# Side-chain swaps in a nanobody modelled against a DUF192 protein

The target, a DUF192 domain-containing protein from Solirubrobacterales: MTRFCEPPARVLPGGLRVYTARTPRSRTLGLAWLPSMDPAAALHFPRCRSVHTFGMRFALDLVWLDAAGAVLRVDRDVPPRRLRSCRRARSVVEVAAGRAAAFVAAGL

The starting nanobody: QVQLVESGGGLVQAGGSLRLSCAASGSSLSDYAVGWYRQAPGKQRELVAAIDLDGNISYADSVKGRFTLSRDNAKNTVYLQMNSLKPEDTAVYYCNVDDDPDYWGQGTQVTVSS

Modelled complex:
Amino acid sequence: MTRFCEPPARVLPGGLRVYTARTPRSRTLGLAWLPSMDPAAALHFPRCRSVHTFGMRFALDLVWLDAAGAVLRVDRDVPPRRLRSCRRARSVVEVAAGRAAAFVAAGL
Amino acid sequence: QVQLVESGGGLVQAGGSLRLSCAASGSSLSDYAVGWYRQAPGKQRELVAAIDLDGNISYADSVKGRFTLSRDNAKNTVYLQMNSLKPEDTAVYYCNVDDDPDYWGQGTQVTVSS
């Protein structure tokens, strides 16, 4: 069973699915302890400017968004046990490493 | 541009304590997410403790309950209190702000003997 129990908030071209996290990133480990992430799935944390990758078992791409949903920055191939932040961001999207370009191109 | 200097490392016996300091100049540390990292010989650098942009503090499971991160805004310094030290805590410890993740200082060596 995935951590995404509800339907995606958005479905993008190419079958890409964006799910919205119900728990603030600061109160959760996000995708920690999972062995991998579905390359067609993305997890959006709507009020988040910082992430840590404690407990992660795979690398992530991070897509930082402003209040309008525009992409501010993409951090690629962020390994476990790291801290990343984006002071201008209002939210962040987590995808499997290497997947940010596909989601951005699809209209994330 | 923030400049960071780590200090407070040393040699200590297992079970002992050390307090590391990360002193900043150029900008206020309260404007940054700050991480304490460590790197043992032959291993990748790893985050052990962090304070995020909203002031939330998180720890790696391997140090939880033994290490305490704190921040003193008046001194523009972040601390790592390390208690109940174990030989596996031996490493060079670095502090870093995630505004420039490729910038690292010299770090401070912590050596825990058995």
């Amino acid at each position: 069973m995935t951590r995404f129990c509800e339907p995606p908030a958005r479905v993008l071209p190419g079958g890409l699915r964006v799910y919205t996290a119900r728990t603030p990133r600061s109160r959760t480990l996000g995708l920690a302890w999972l062995p991998s992430m579905d390359p067609a799935a993305a997890l959006h944390f709507p009020r988040c400017r910082s992430v840590h990758t404690f407990g992660m078992r795979f690398a992530l791409d991070l897509v930082w968004l402003d209040a309008a949903g525009a992409v501010l920055r993409v951090d690629r191939d962020v390994p476990p046990r790291r801290l990343r932040s984006c002071r201008r961001a209002r939210s962040v999207v987590e995808v499997a490493a290497g997947r940010a370009a596909a989601f951005v191109a699809a209209g994330l | 541009q923030v400049q960071l200097v780590e200090s407070g490392g040393g040699l200590v016996q297992a079970g002992g304590s050390l307090r590391l300091s990360c002193a900043a100049s150029g900008s206020s540390l309260s404007d940054y997410a700050v991480g304490w990292y460590r790197q043992a010989p032959g291993k990748q650098r790893e985050l052990v403790a962090a304070i995020d942009l909203d002031g939330n503090i998180s720890y790696a499971d391997s140090v939880k309950g033994r290490f305490t991160l704190s921040r003193d805004n008046a001194k523009n310094t972040v601390y790592l209190q390390m208690n109940s030290l174990k030989p596996e805590d031996t490493a060079v410890y670095y502090c870093n702000v995630d505004d420039d993740p490729d910038y690292w200082g010299q770090g401070t060596q912590v050596t825990v003997s058995s």

The site was rich in arginine and centred on the target strand from Arg81 to Ser85, with Arg87 just beyond and Arg49, Ser50, His52 and Phe54 nearby. The nanobody met it with both its framework and its complementarity-determining loops (CDRs). Residues are numbered sequentially along each chain, not by an antibody scheme.

All structures and binding outcomes were computed, not measured. Every swap was in the nanobody, and each variant was built on and compared with the current lead, initially the starting design.

## Leucine 53 to valine, aspartate 98 to methionine

The pair was predicted to destabilize the complex greatly. Leu53, in CDR2, had rested against target Arg49, Ser85 and Arg87, with a backbone hydrogen bond to Ser50. Asp98, in CDR3, had only grazed target residues 83 to 85. The variant could not be placed reliably, so contacts offered no explanation.

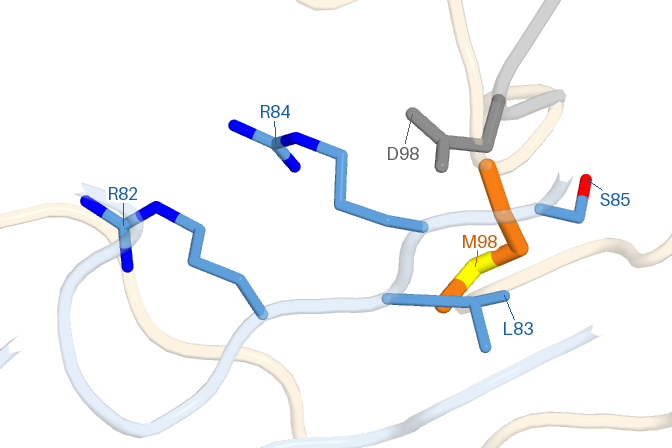
Aspartate 98 to methionine near target Arg82 to Ser85, overlaid on the earlier pose, with the old side chain gray, the new orange and target residues blue. Each close-up shows one of several predicted models, with close polar atoms joined by dashes; only those that persist from model to model count as bonds in the text.

## Alanine 33 to glycine, leucine 53 to alanine

The calculation strongly disfavored these swaps. Both removed nonpolar surface: the methyl of CDR1 Ala33, which had touched target Leu83, and most of the Leu53 side chain. No dependable binding arrangement emerged, and either loss could have been responsible.

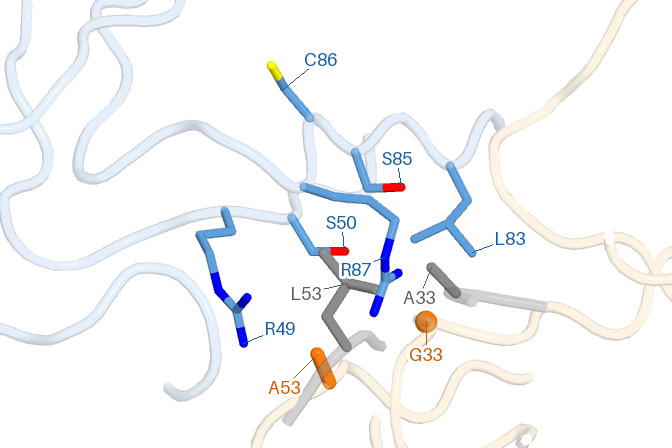
Leucine 53 to alanine and alanine 33 to glycine, with target Arg49, Leu83 and Arg87.

## Leucine 53 to glycine, serine 58 to valine, tyrosine 59 to tryptophan

A large destabilization was predicted for this CDR2 variant. It removed the side chain at 53 and enlarged two residues beside target Phe54, which Ser58 had contacted and Tyr59 had only brushed. Its position on the target was too uncertain to interpret.

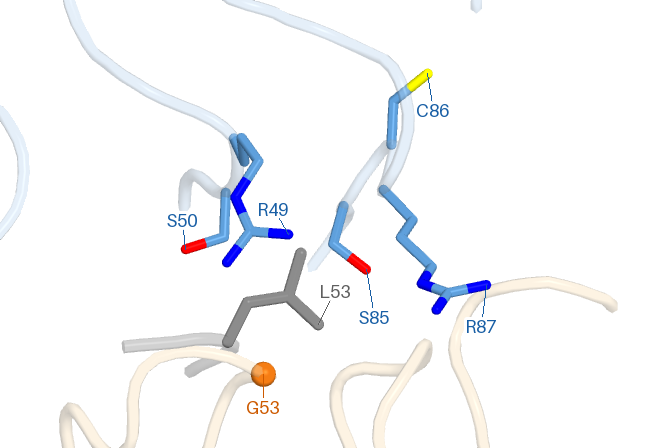
Leucine 53 to glycine, with target Arg49, Ser50, Ser85 and Arg87.

## Tyrosine 32 to valine, aspartate 54 to valine, aspartate 98 to asparagine

This combination was heavily disfavored by the calculation. In CDR1, Val32 scarcely reached target Arg87, where the tyrosine had packed. In CDR2, Val54 gave up the salt bridge to target Arg49, and Asn56 left target Ser26. Asn98 gained a hydrogen bond to the backbone of target Leu83, but the losses apparently outweighed it.

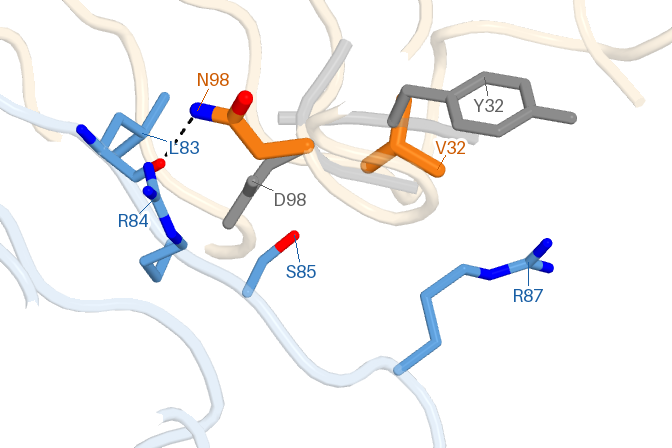
Aspartate 98 to asparagine and tyrosine 32 to valine, with target Leu83 to Ser85 and Arg87.

## Tyrosine 32 to asparagine

Predicted stability was essentially unchanged, and the current lead was kept. A hydrogen bond to target Arg87 replaced the tyrosine's packing, suggesting that either kind of contact could serve here.

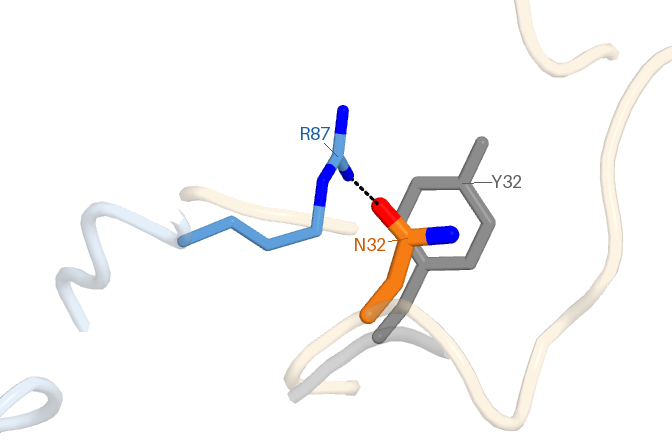
Tyrosine 32 to asparagine, beside target Arg87.

## Aspartate 52 to asparagine

This CDR2 swap was predicted to destabilize the complex. Residue 52 still lay against target Ser50, although Asn56 lost touch with target Ser26. The contacts explained little; a negative charge may have suited the basic surroundings.

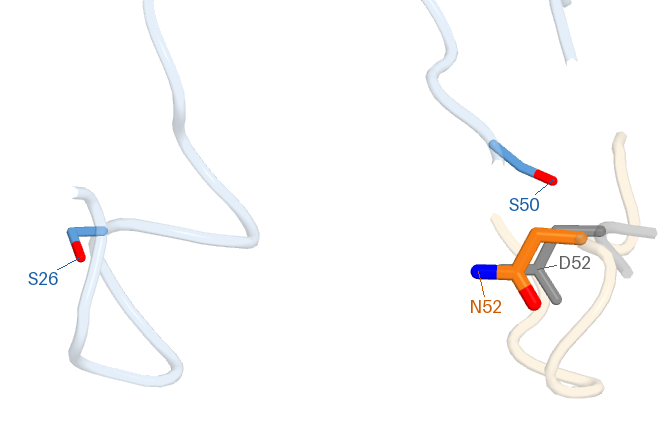
Aspartate 52 to asparagine, with target Ser26 and Ser50.

## Serine 58 to arginine

The calculation disfavored the arginine. It kept the contact with target Phe54 and added packing and a hydrogen bond at His52, while Asn56 again left Ser26. A long, positive side chain may have been costly against an arginine-rich surface.

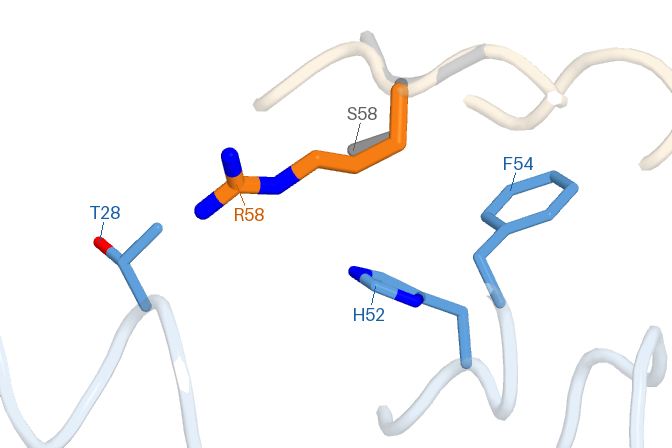
Serine 58 to arginine, with target Thr28, His52 and Phe54.

## Leucine 53 to threonine, aspartate 98 to glutamate, proline 101 to tryptophan

Together these were predicted to be strongly destabilizing, and no trustworthy model of the complex resulted. CDR3 Pro101 had made no lasting contact, and glutamate preserved the charge at 98. Shortening Leu53, common to every poorly placed variant so far, was the likeliest cause.

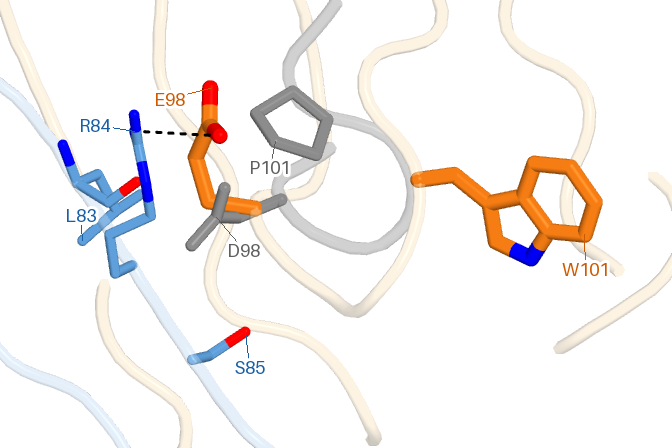
Aspartate 98 to glutamate and proline 101 to tryptophan, with target Leu83 to Ser85.

## Leucine 53 to phenylalanine, proline 101 to aspartate

The calculation favored this pair, which became the current lead. Phe53 packed against target Arg49, Ser50, Ser85 and Arg87, although its backbone bond to Ser50 and the Asp54 salt bridge to Arg49 were lost. Asp101 had no persistent partner. The broad ring or the added negative charge could have helped.

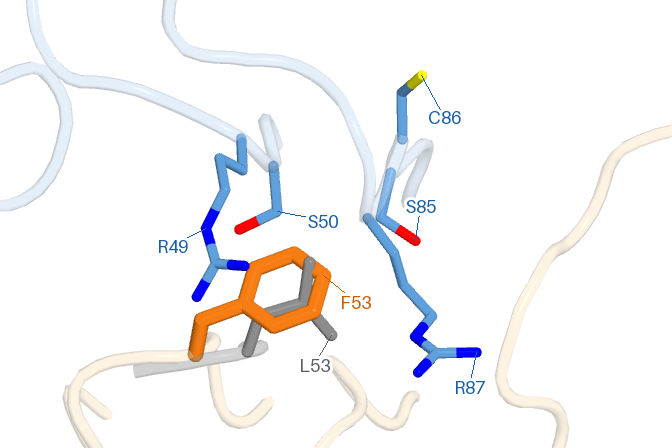
Leucine 53 to phenylalanine, with target Arg49, Ser50, Ser85 and Arg87.

## Asparagine 56 to glycine, aspartate 99 to glycine

The two glycines were predicted to destabilize the complex markedly. In the current lead, CDR2 Asn56 had hydrogen-bonded to target Ser26, while CDR3 Asp99 had packed on target Arg82 and Arg84 and paired with the latter's charge. Only a backbone bond from Gly99 to Arg84 replaced these. Asp101 took over the salt bridge, but greater loop flexibility may have added to the cost.

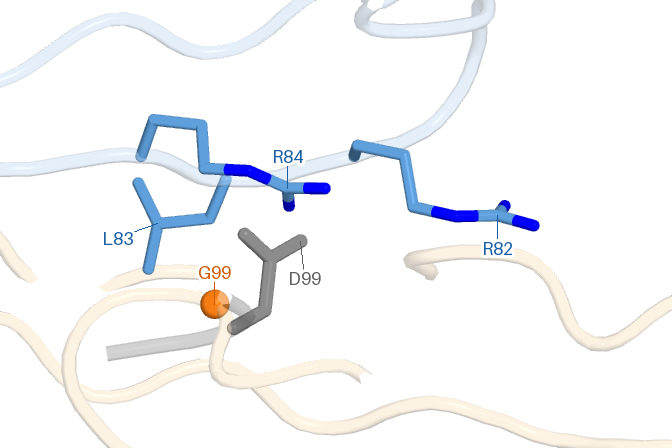
Aspartate 99 to glycine, with target Arg82 to Arg84.

## Aspartate 98 to asparagine

Made alone, this swap was predicted to stabilize the complex and was carried forward. Asp98 had formed a salt bridge with target Arg73. Asn98 instead lay along target Arg84, hydrogen-bonding to the backbone of Leu83 and to both backbone and side chain of Ser85. Unlike a carboxylate, an amide can donate hydrogen bonds, which probably suited this strand. Asp99 gained a backbone bond to Arg73, and Asn56 lost its contact with Ser26.

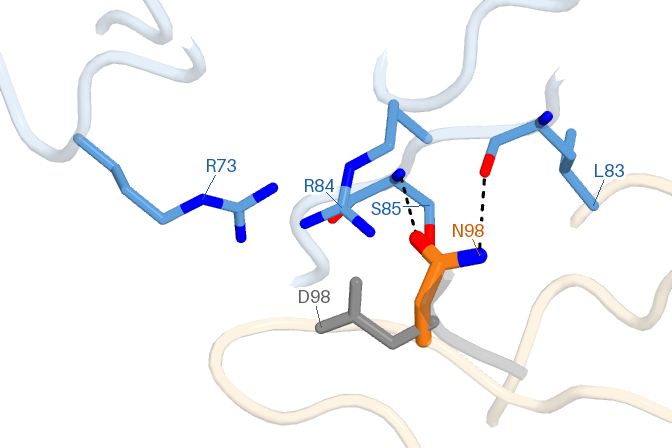
Aspartate 98 to asparagine, with target Arg73 and Leu83 to Ser85.

## Phenylalanine 53 to threonine

The calculation strongly disfavored this single swap. Thr53 held none of the ring's contacts and the nanobody shifted, breaking the framework hydrogen bonds from Tyr37 to target Leu83 and Arg45 to target Arg82. New contacts, including an Asp54 salt bridge to target Arg27, did not compensate. A large side chain at 53 appeared to anchor the whole interface.

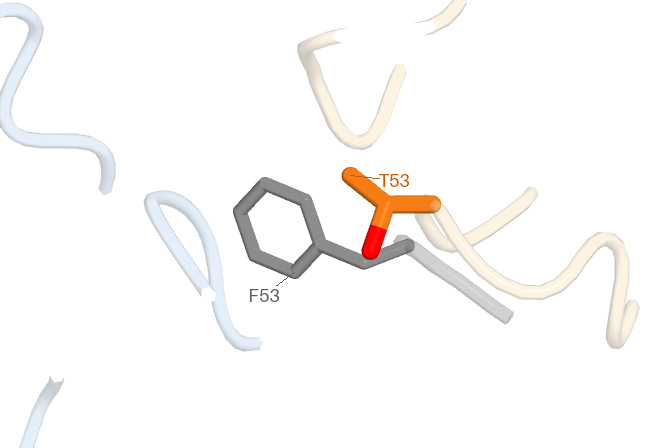
Phenylalanine 53 to threonine, with the old binder overlaid on the new pose and no target residue near enough to draw.

## Phenylalanine 53 to serine, aspartate 99 to glutamate

Substantial destabilization was predicted. Ser53 lost hold of the target, and framework Tyr37 and Glu46 stopped packing on target Arg82 and Arg81. Glu99 still touched target Arg87 but lacked the salt bridge Asp99 had made there in the current lead. The small residue at 53 was probably enough to explain the result.

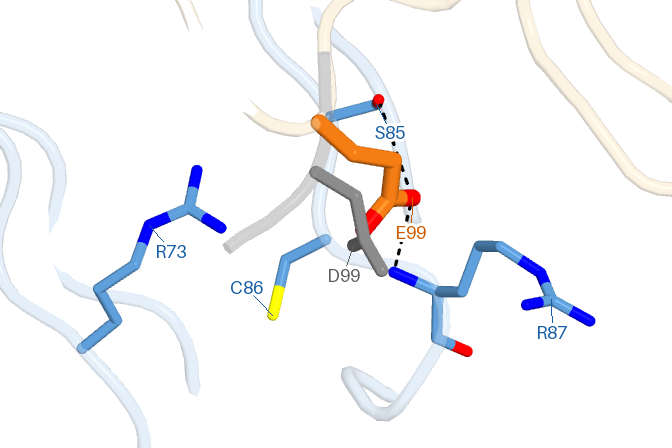
Aspartate 99 to glutamate, with target Arg73 and Ser85 to Arg87.

## Phenylalanine 53 to aspartate, aspartate 99 to serine

This variant was sharply disfavored by the calculation. Asp53 formed a salt bridge with target Arg49 and a hydrogen bond with Ser50, but no longer reached Ser85 or Arg87. Ser99 lost the bonds to target Arg73 and Arg87, and Asn98 lost those to Ser85. The new charge pair did not offset these combined losses.

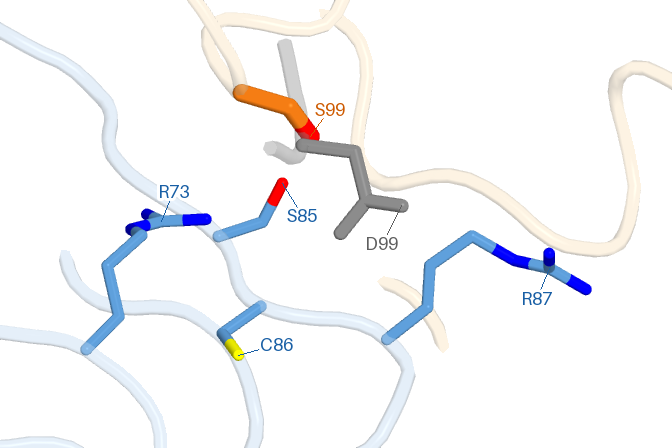
Aspartate 99 to serine, with target Arg73 and Ser85 to Arg87.

## Alanine 50 to glycine, phenylalanine 53 to leucine, serine 58 to asparagine

These CDR2 swaps were predicted to stabilize the complex, and the variant became the current lead. Leu53 recovered its backbone bond to target Ser50 while covering Arg49, Ser85 and Arg87. Gly50 largely withdrew from target Leu83, and Ala33 packed there. Asn58 lay against target His52 and Phe54, trading serine's hydrogen bond to His52 for packing, and Tyr32 gained a hydrogen bond to Arg87. No swap could be credited individually.

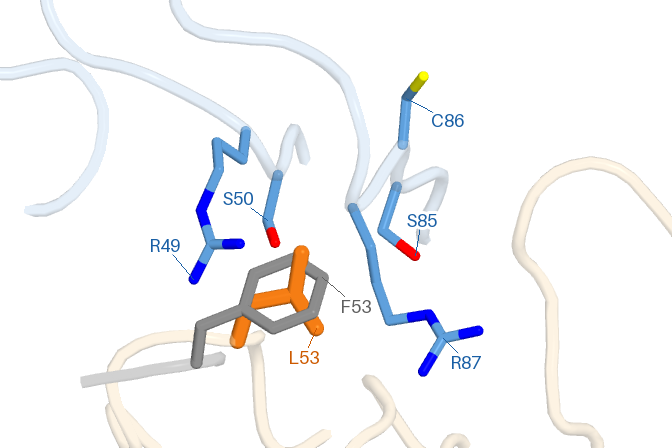
Phenylalanine 53 to leucine, with target Arg49, Ser50, Ser85 and Arg87.

## Isoleucine 51 to valine, leucine 53 to serine, aspartate 99 to asparagine

The calculation disfavored this set by a wide margin. CDR2 residue 51 only skimmed target Leu83, before and after. Ser53 kept just a marginal contact with target Arg49 and Ser50, and neutral Asn99 retained its hydrogen bonds but not the salt bridge to Arg87. The latter two swaps were the probable causes.

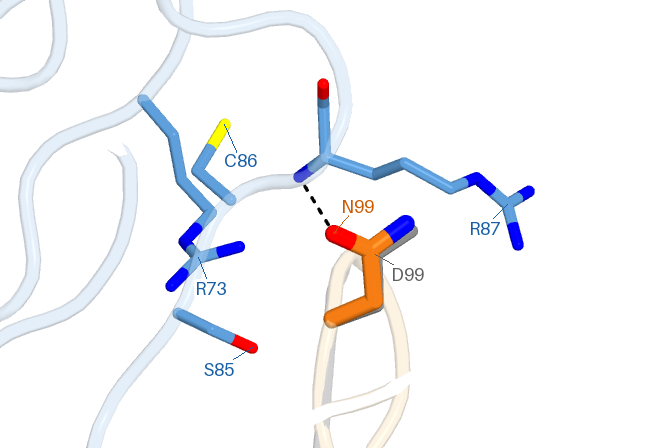
Aspartate 99 to asparagine, with target Arg73 and Ser85 to Arg87.

## The resulting design

The best design overall: QVQLVESGGGLVQAGGSLRLSCAASGSSLSDYAVGWYRQAPGKQRELVAGIDLDGNINYADSVKGRFTLSRDNAKNTVYLQMNSLKPEDTAVYYCNVNDDDDYWGQGTQVTVSS

It carried Gly50, Asn58, Asn98 and Asp101, with leucine restored at 53. The calculation strongly favored it over the start and modelled its interface with confidence.

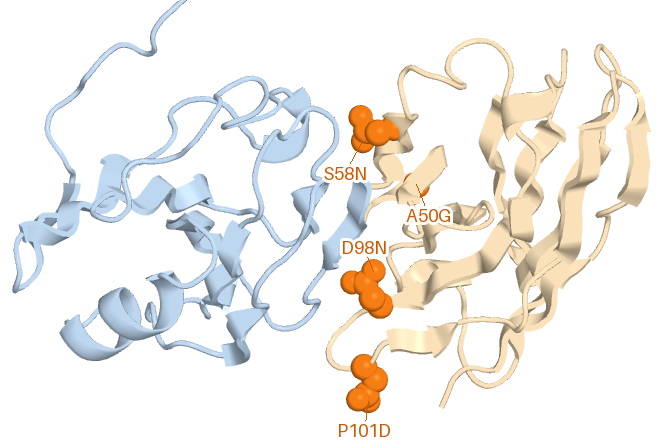
The final complex, with the target pale blue, the nanobody pale orange and side chains differing from the start as orange spheres.

## What the predictions favor

The predictions favored leucine or phenylalanine at nanobody position 53, spanning target Arg49, Ser85 and Arg87. At 98 they favored asparagine, bonded to the target's Leu83 to Ser85 strand. Acidic CDR3 residues complemented the target's arginines: Asp99 with Arg87, Asp100 with Arg73 and Arg88, and Asp102 with Arg84. Position 32 accepted tyrosine or asparagine against Arg87. Framework Tyr37, Arg45, Glu46 and Leu47 held target Arg81 to Leu83, although they were never varied.

The clearest thing to avoid was a small or polar residue at 53. Asparagine at 52 and arginine at 58 were also disfavored, as was every variant replacing Asp99, though that residue was never swapped alone.